# Shaping a helical minibinder against a Marinobacter HTH iclR-type protein

A lone tryptophan sits in a loop amid the largely helical site examined here, on an HTH iclR-type domain-containing protein from Marinobacter. The sequence may represent just one domain of that protein.

Target sequence: MSKSEATSPNRVVGTINAVVEIGFDGCSIDEIAKHAGITYHSARRALEALEAAGWVEELKQEGSNQRLWRPGKKVLGVSFAYQRHCLNRIHSIENEYTEVSGKRVKDEI

Starting minibinder of 78 residues: EDELEELFEDEEIFRELMPVLAKFFKKLVEYLRKYAKEGDEEAIEEYNELRRKVRANPEFYYSLFKDDPDALEEFRSL

Every structure here is modelled, and every verdict on binding is a prediction drawn from such a model, not a measurement. Each candidate is made from the best design so far, called the baseline, and compared with it. The starting design cannot be placed reliably on the target.

## Positions across the four binder helices

The first candidate, I13V/F14R/F24M, changes three hydrophobic residues of binder helix 2, none with an assignable partner. In summary, the prediction is a setback, and the baseline stays. Placement remains uncertain, so contacts cannot explain the result, although losing two aromatic rings may remove useful nonpolar surface.

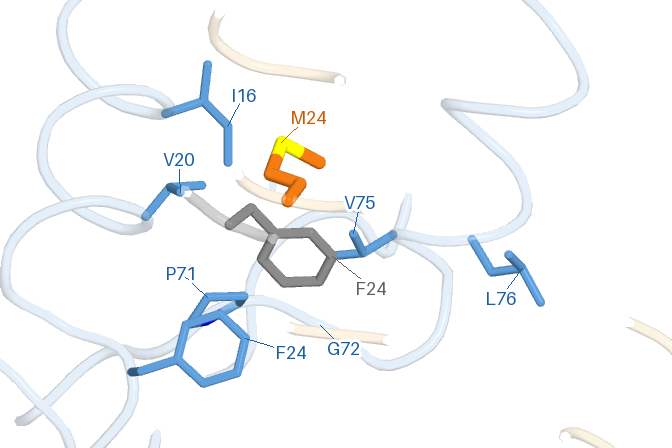
Binder F24M, with the old side chain gray and the new one orange, among target residues in blue, including V20, F24, P71, V75 and L76. Only one of the repeated predictions is pictured each time, with dashes for its possible hydrogen bonds; the text follows the consensus of the predictions, so the two can differ.

L50N/F60L alters binder helices 3 and 4, where the old residues have no defined contacts. This variant is expected to lose affinity and is dropped. It has no dependable pose either; a polar amide in place of leucine might weaken packing within the binder or against the target.

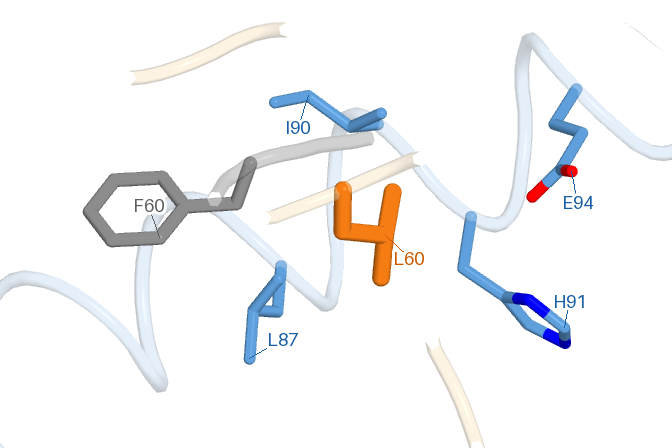
Binder F60L with target L87, I90, H91 and E94, the old binder superposed on the new pose.

L7F/L64Q replaces leucines in binder helices 1 and 4, whose partners are unknown. Should it be adopted, the target is predicted to be held more weakly, so both leucines remain. One mutation adds bulk and the other polarity, but the model is too uncertain to show which matters.

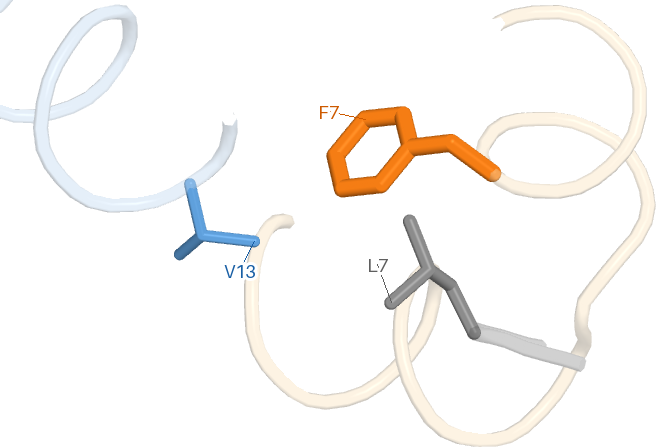
Binder L7F beside target V13, the old binder superposed on the new pose.

E3Q/L17E removes a charge from binder helix 1 and adds one to helix 2, at positions without established contacts. The binder bearing it is predicted to underperform the baseline and is set aside. No trustworthy interface emerges, so any cost of burying the new glutamate is conjecture.

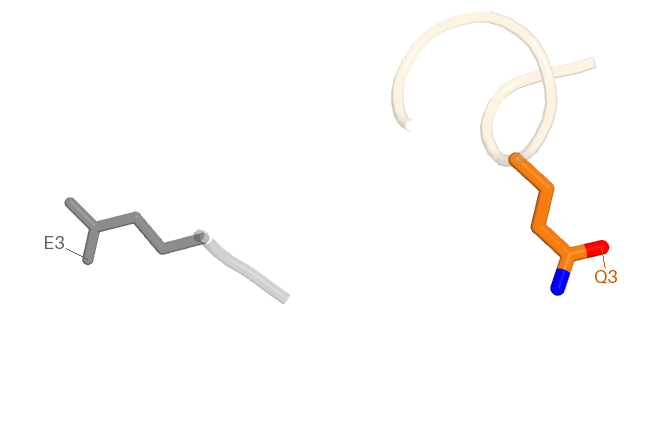
Binder E3Q in superposed models, with no target residue near enough to draw.

E3D/F24M shortens an acidic side chain and trades a rigid ring for a flexible thioether; neither old residue has a known partner. On assessment, the modelled binder falls behind the baseline and is discarded. Its position is again unresolved. Both candidates containing F24M have fared worse, which hints that the ring is useful without isolating its effect.

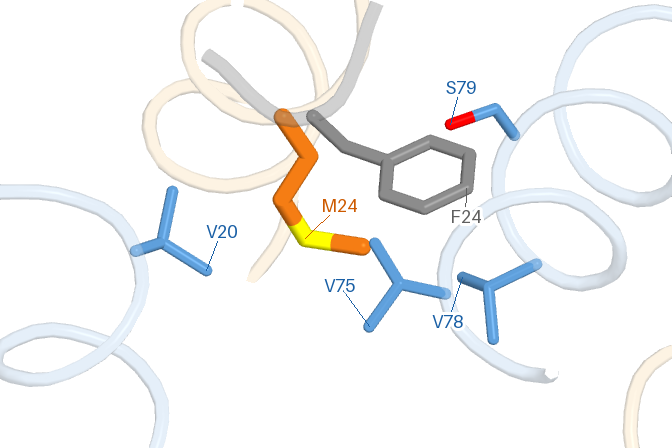
Binder F24M with target V20, V75, V78 and S79, the old binder superposed on the new pose.

## Around target F24 and the helix bearing S79

L28Y/F60H puts rings capable of hydrogen bonding into binder helices 2 and 4, replacing residues with undetermined contacts. When binding is computed, the pair helps greatly, and it becomes the baseline. The binder now has a defined pose: Y28 rests against target F24, while H60 packs against target S79 and F80 and hydrogen-bonds to S79. Histidine offers the serine a polar partner that phenylalanine cannot, which may help fix the orientation, but the two mutations share the credit.

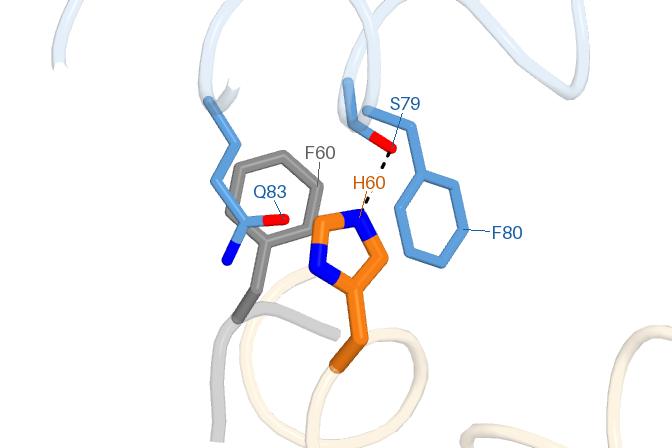
Binder F60H with target S79, F80 and Q83.

In E3P/Y31F/E46D, the outgoing E3 grazes target A49, Y31 lies against target F24, and E46 has no persistent partner. The predicted verdict is an improvement, and all three mutations are carried forward. P3 and F31 keep their predecessors' contacts, while D46 forms a salt bridge with target K73. Elsewhere, binder K53 now meets target L76, and binder Y61 hydrogen-bonds to that leucine's backbone. The shorter acid may place its charge better, though its contribution is not separated from the others.

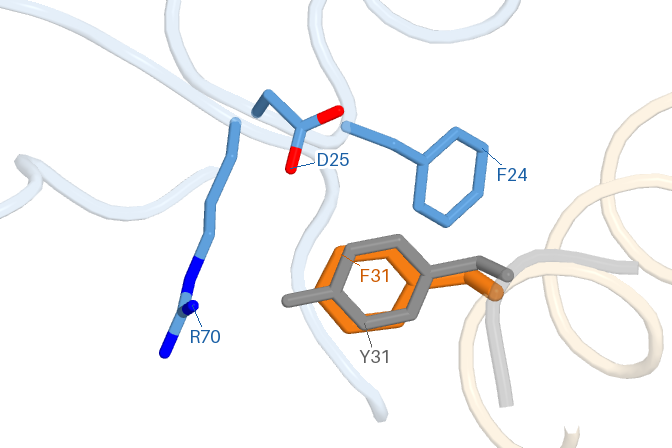
Binder Y31F with target F24, D25 and R70.

F24I/Y28F changes binder F24, which nestles among target V20, F24, P71, V75 and L76, and binder Y28, which leans on target F24. The variant is expected to lose much affinity and is rejected. Its pose is no longer reliable. Isoleucine probably covers this broad nonpolar patch less well than a ring, although the missing tyrosine hydroxyl may also matter.

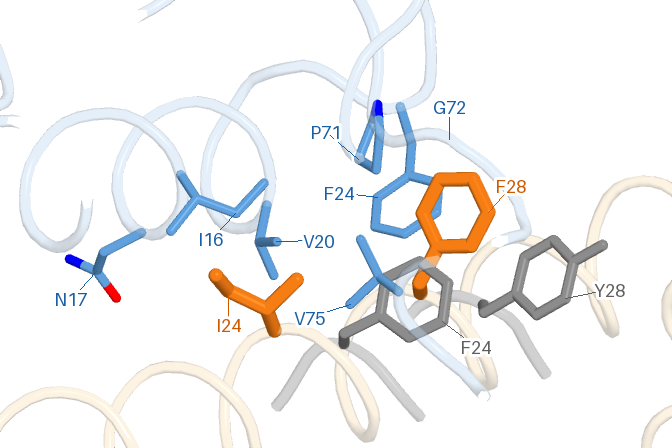
Binder F24I/Y28F overlaid on the baseline pose, with target residues including V20, F24, P71 and V75.

F8M/F31Y replaces binder F8, packed against target V78, A81, Y82 and H85, and restores the hydroxyl at position 31, beside target F24. Were it adopted, the predicted hold on the target would be weaker, so the baseline stands. M8 keeps Y82 and H85, including a backbone hydrogen bond to the latter, but loses V78 and A81. Y31 gains a hydrogen bond to target R70, yet the K53 packing and Y61 hydrogen bond at target L76 disappear. The new polar contact apparently cannot repay these losses.

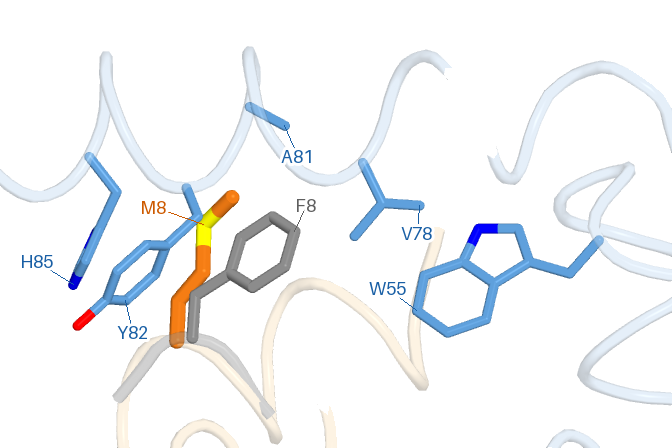
Binder F8M with target W55, V78, A81, Y82 and H85.

K27M/F31Y alters two binder residues touching target F24, with K27 also lying along target V20 and E21. The binder bearing this pair is predicted to fall far short of the baseline and is not kept. It cannot be positioned with confidence. Methionine lacks the positive charge that may complement E21, and F31Y has now appeared in two losing candidates, so either mutation could be responsible.

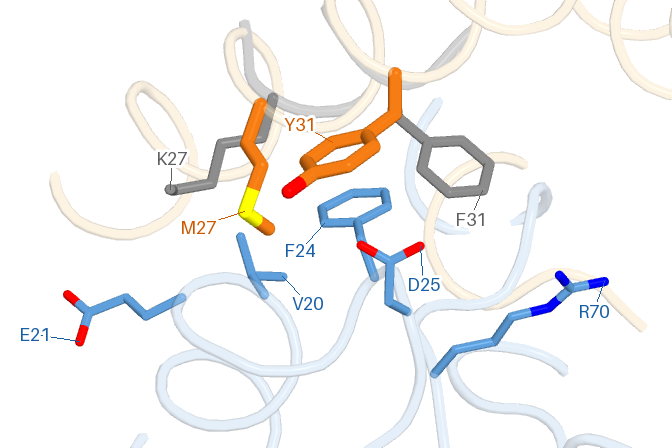
Binder K27M/F31Y overlaid on the baseline pose, with target V20, E21, F24, D25 and R70.

## Binder helix 1 and the surface around target W55

L4W/F25M changes binder L4, which contacts target V12, A49, L50, A53 and W55, and binder F25, which contacts target L76. Assessed in the model, it performs far below the baseline and is abandoned. W4 retains A53 and W55 but otherwise shifts to target K74 and V78, while M25 still meets L76. New contacts arise, including a salt bridge from binder E11 to target R89, but binder Y61 loses its hydrogen bond and binder L64 leaves target S79. The bulky indole may force a less favorable seating.

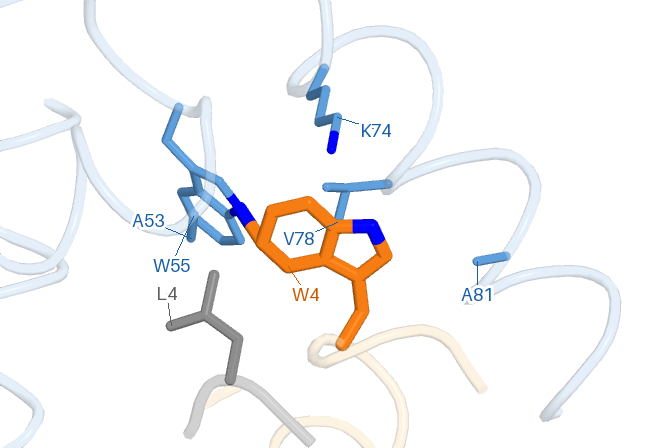
Binder L4W with target A53, W55, K74, V78 and A81, the old binder superposed on the new pose.

L4E/K53T replaces the same leucine beside target W55, along with the binder lysine lying on target L76. Evaluation predicts that the pair hurts binding severely, and it is dropped. No credible pose survives. A carboxylate is probably ill suited to the nonpolar surroundings of position 4, and threonine may be too short to reach L76.

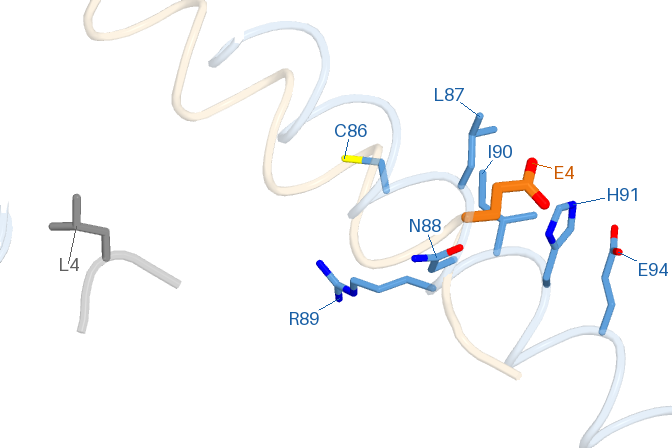
Binder L4E overlaid on the baseline pose, with target residues including L87, R89, I90 and H91.

F8Y/D46N adds a hydroxyl to the binder ring touching target V78, A81, Y82 and H85, and neutralizes the aspartate paired with target K73. The predicted result is a large setback, leaving the baseline unchanged. The new contacts cannot be trusted. Asparagine cannot sustain a salt bridge, and the hydroxyl may be hard to accommodate, so both are plausible causes.

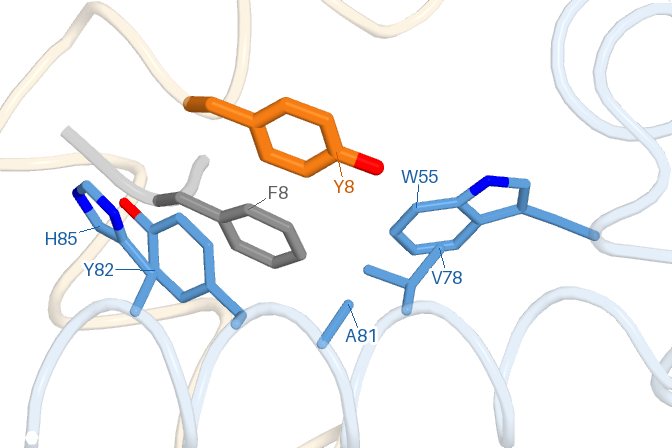
Binder F8Y with target W55, V78, A81, Y82 and H85.

E6Q/L7I changes binder E6, which has no lasting contact, and L7, which touches target P9 and W55. This variant is expected to gain affinity and becomes the baseline. Q6 now rests on P9, and I7 on target P9, V12 and V13. Binder P3 gains target T7 and V12, and binder V20 meets target V20, while binder L4 gives up target V12, A49 and L50. Together, the neutral amide and branched isoleucine seem to settle helix 1 against the target's N-terminal region.

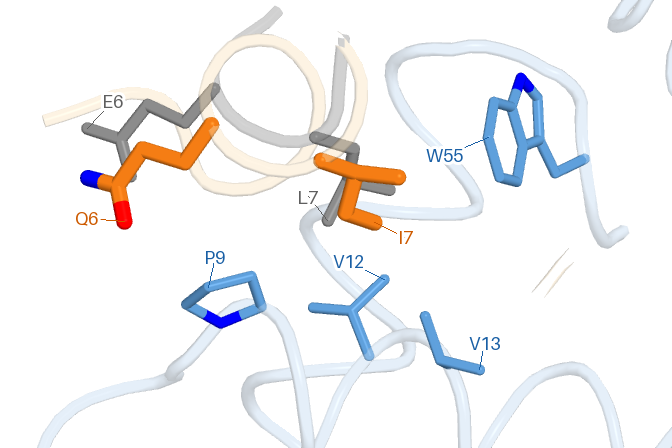
Binder E6Q/L7I with target P9, V12, V13 and W55.

## Along binder helix 2 and its junction with helix 1

E11P/L21I replaces binder E11, which only brushes target Y82, and L21, which sits against target V78 and S79. Should it be adopted, the target is predicted to be held about as tightly, so the baseline is retained. P11 has no stable partner, and I21 keeps only V78. Binder F14 gains V78, while binder L17 and K53 lose target V13 and L76, respectively. These shifts may roughly cancel.

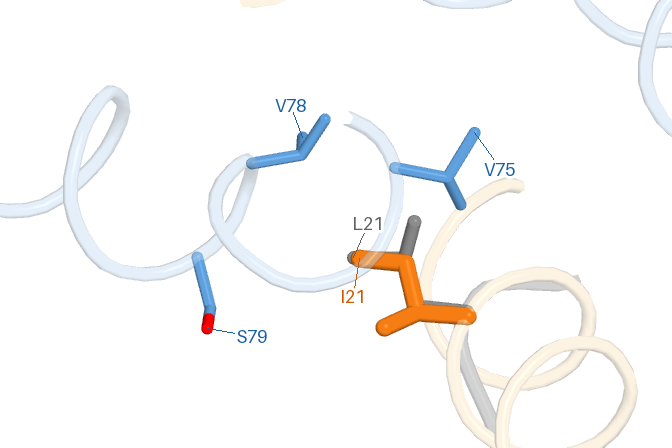
Binder L21I with target V75, V78 and S79.

I13L/K34R makes conservative exchanges at binder I13, against target P9, and K34, in marginal contact with target D25. The binder bearing them is predicted to match the baseline and is not taken forward. L13 adds target N10 and R34 forms a salt bridge with D25, while binder L17 loses target V13. A salt bridge at the rim may yield little because water competes for both charges.

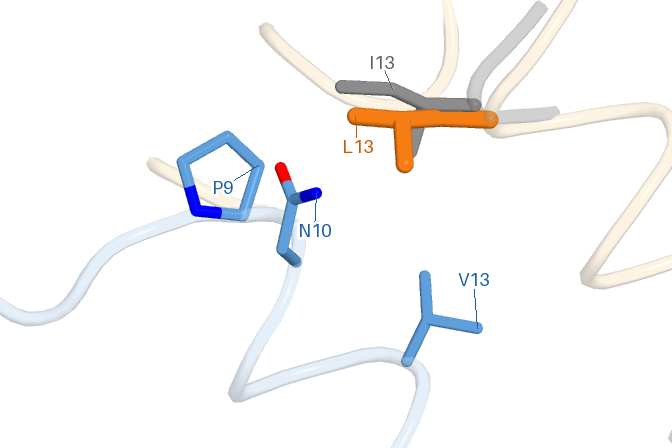
Binder I13L with target P9, N10 and V13.

L4I/E11P changes the binder leucine now touching target A53 and W55, and the glutamate skimming target Y82. On assessment, the modelled binder outperforms the baseline, and both mutations are kept. I4 has the same partners and P11 has no steady one, so contacts do not explain the gain. Isoleucine may fit more snugly, or proline may steady the start of helix 2, although E11P brought no net benefit alongside L21I.

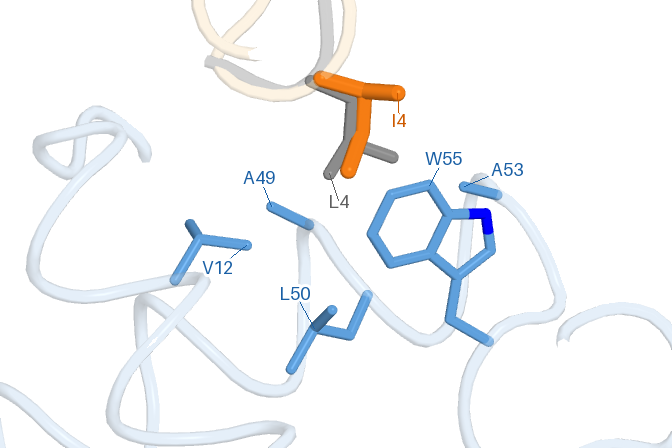
Binder L4I with target V12, A49, L50, A53 and W55.

F8W/K27I replaces binder F8, now surrounded by target W55, V78, A81, Y82 and H85, and K27, which spans target V20, E21 and F24. When binding is computed, the pair does great harm, and it is rejected. The binder's placement becomes uncertain. Tryptophan may overfill the space, while isoleucine lacks both the reach and the charge of lysine.

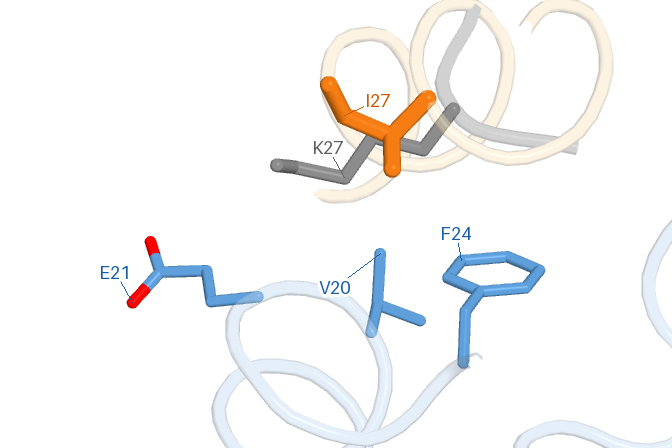
Binder K27I overlaid on the baseline pose, with target V20, E21 and F24.

I13L/L21I swaps isomers at binder I13, on target P9, and L21, on target V78 and S79. In summary, the prediction is a neutral change, and the baseline stays. L13 adds target N10 and V13, and binder E9 reaches target H85. Against this, I21 loses S79, binder L17 loses V13, and binder D46 no longer packs against target K73. Both positions appear tolerant of altered branching.

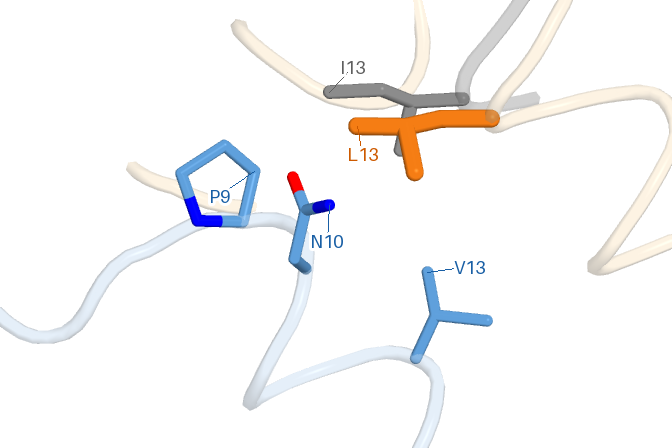
Binder I13L beside target P9, N10 and V13.

## The interface as a whole

The best design is the candidate that introduced L4I/E11P. It carries E3P/L4I/E6Q/L7I/E11P/L28Y/Y31F/E46D/F60H and is predicted to bind far better than the start, through a confidently modelled interface.

Final sequence: EDPIEQIFEDPEIFRELMPVLAKFFKKYVEFLRKYAKEGDEEAIEDYNELRRKVRANPEHYYSLFKDDPDALEEFRSL

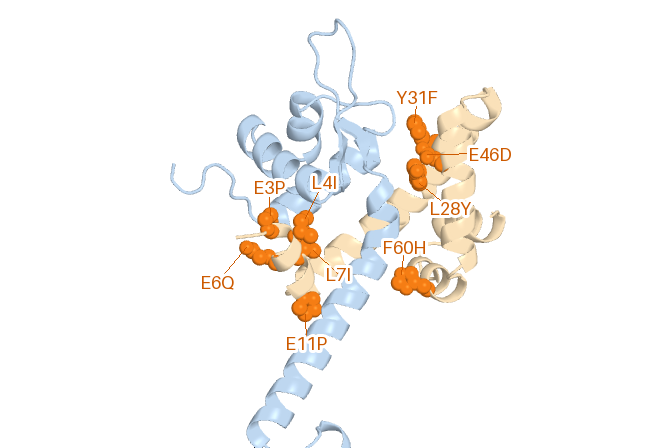
The whole final complex, with the target pale blue, the binder pale orange and side chains that differ from the start as orange spheres.

The predictions favor a broad nonpolar interface with two aromatic centers. Binder F8 lies among target W55, V78, A81, Y82 and H85, while binder F24, Y28 and F31 gather around target F24. In helix 1, they favor medium aliphatic side chains, with I4 against target A53 and W55 and I7 against target P9, V12 and V13, supported by P3 and Q6. Binder positions 13 and 21 accept either leucine or isoleucine.

Around this core, the favored design places polar groups beside specific partners: binder H60 at target S79, Y61 at the backbone of target L76, the acids E42 and D46 at target K73, and the lysines K23 and K27 near target E21.

The predictions disfavor candidates that replace binder F8 or F24, put tryptophan or glutamate at position 4, restore tyrosine at 31, or remove the charge at 27 or 46. Because mutations always came in groups, these preferences for single positions remain inferences. Overall, the models favor preserving well-fitted nonpolar packing and its neighboring charge pairs over adding a hydrogen bond or salt bridge at the rim.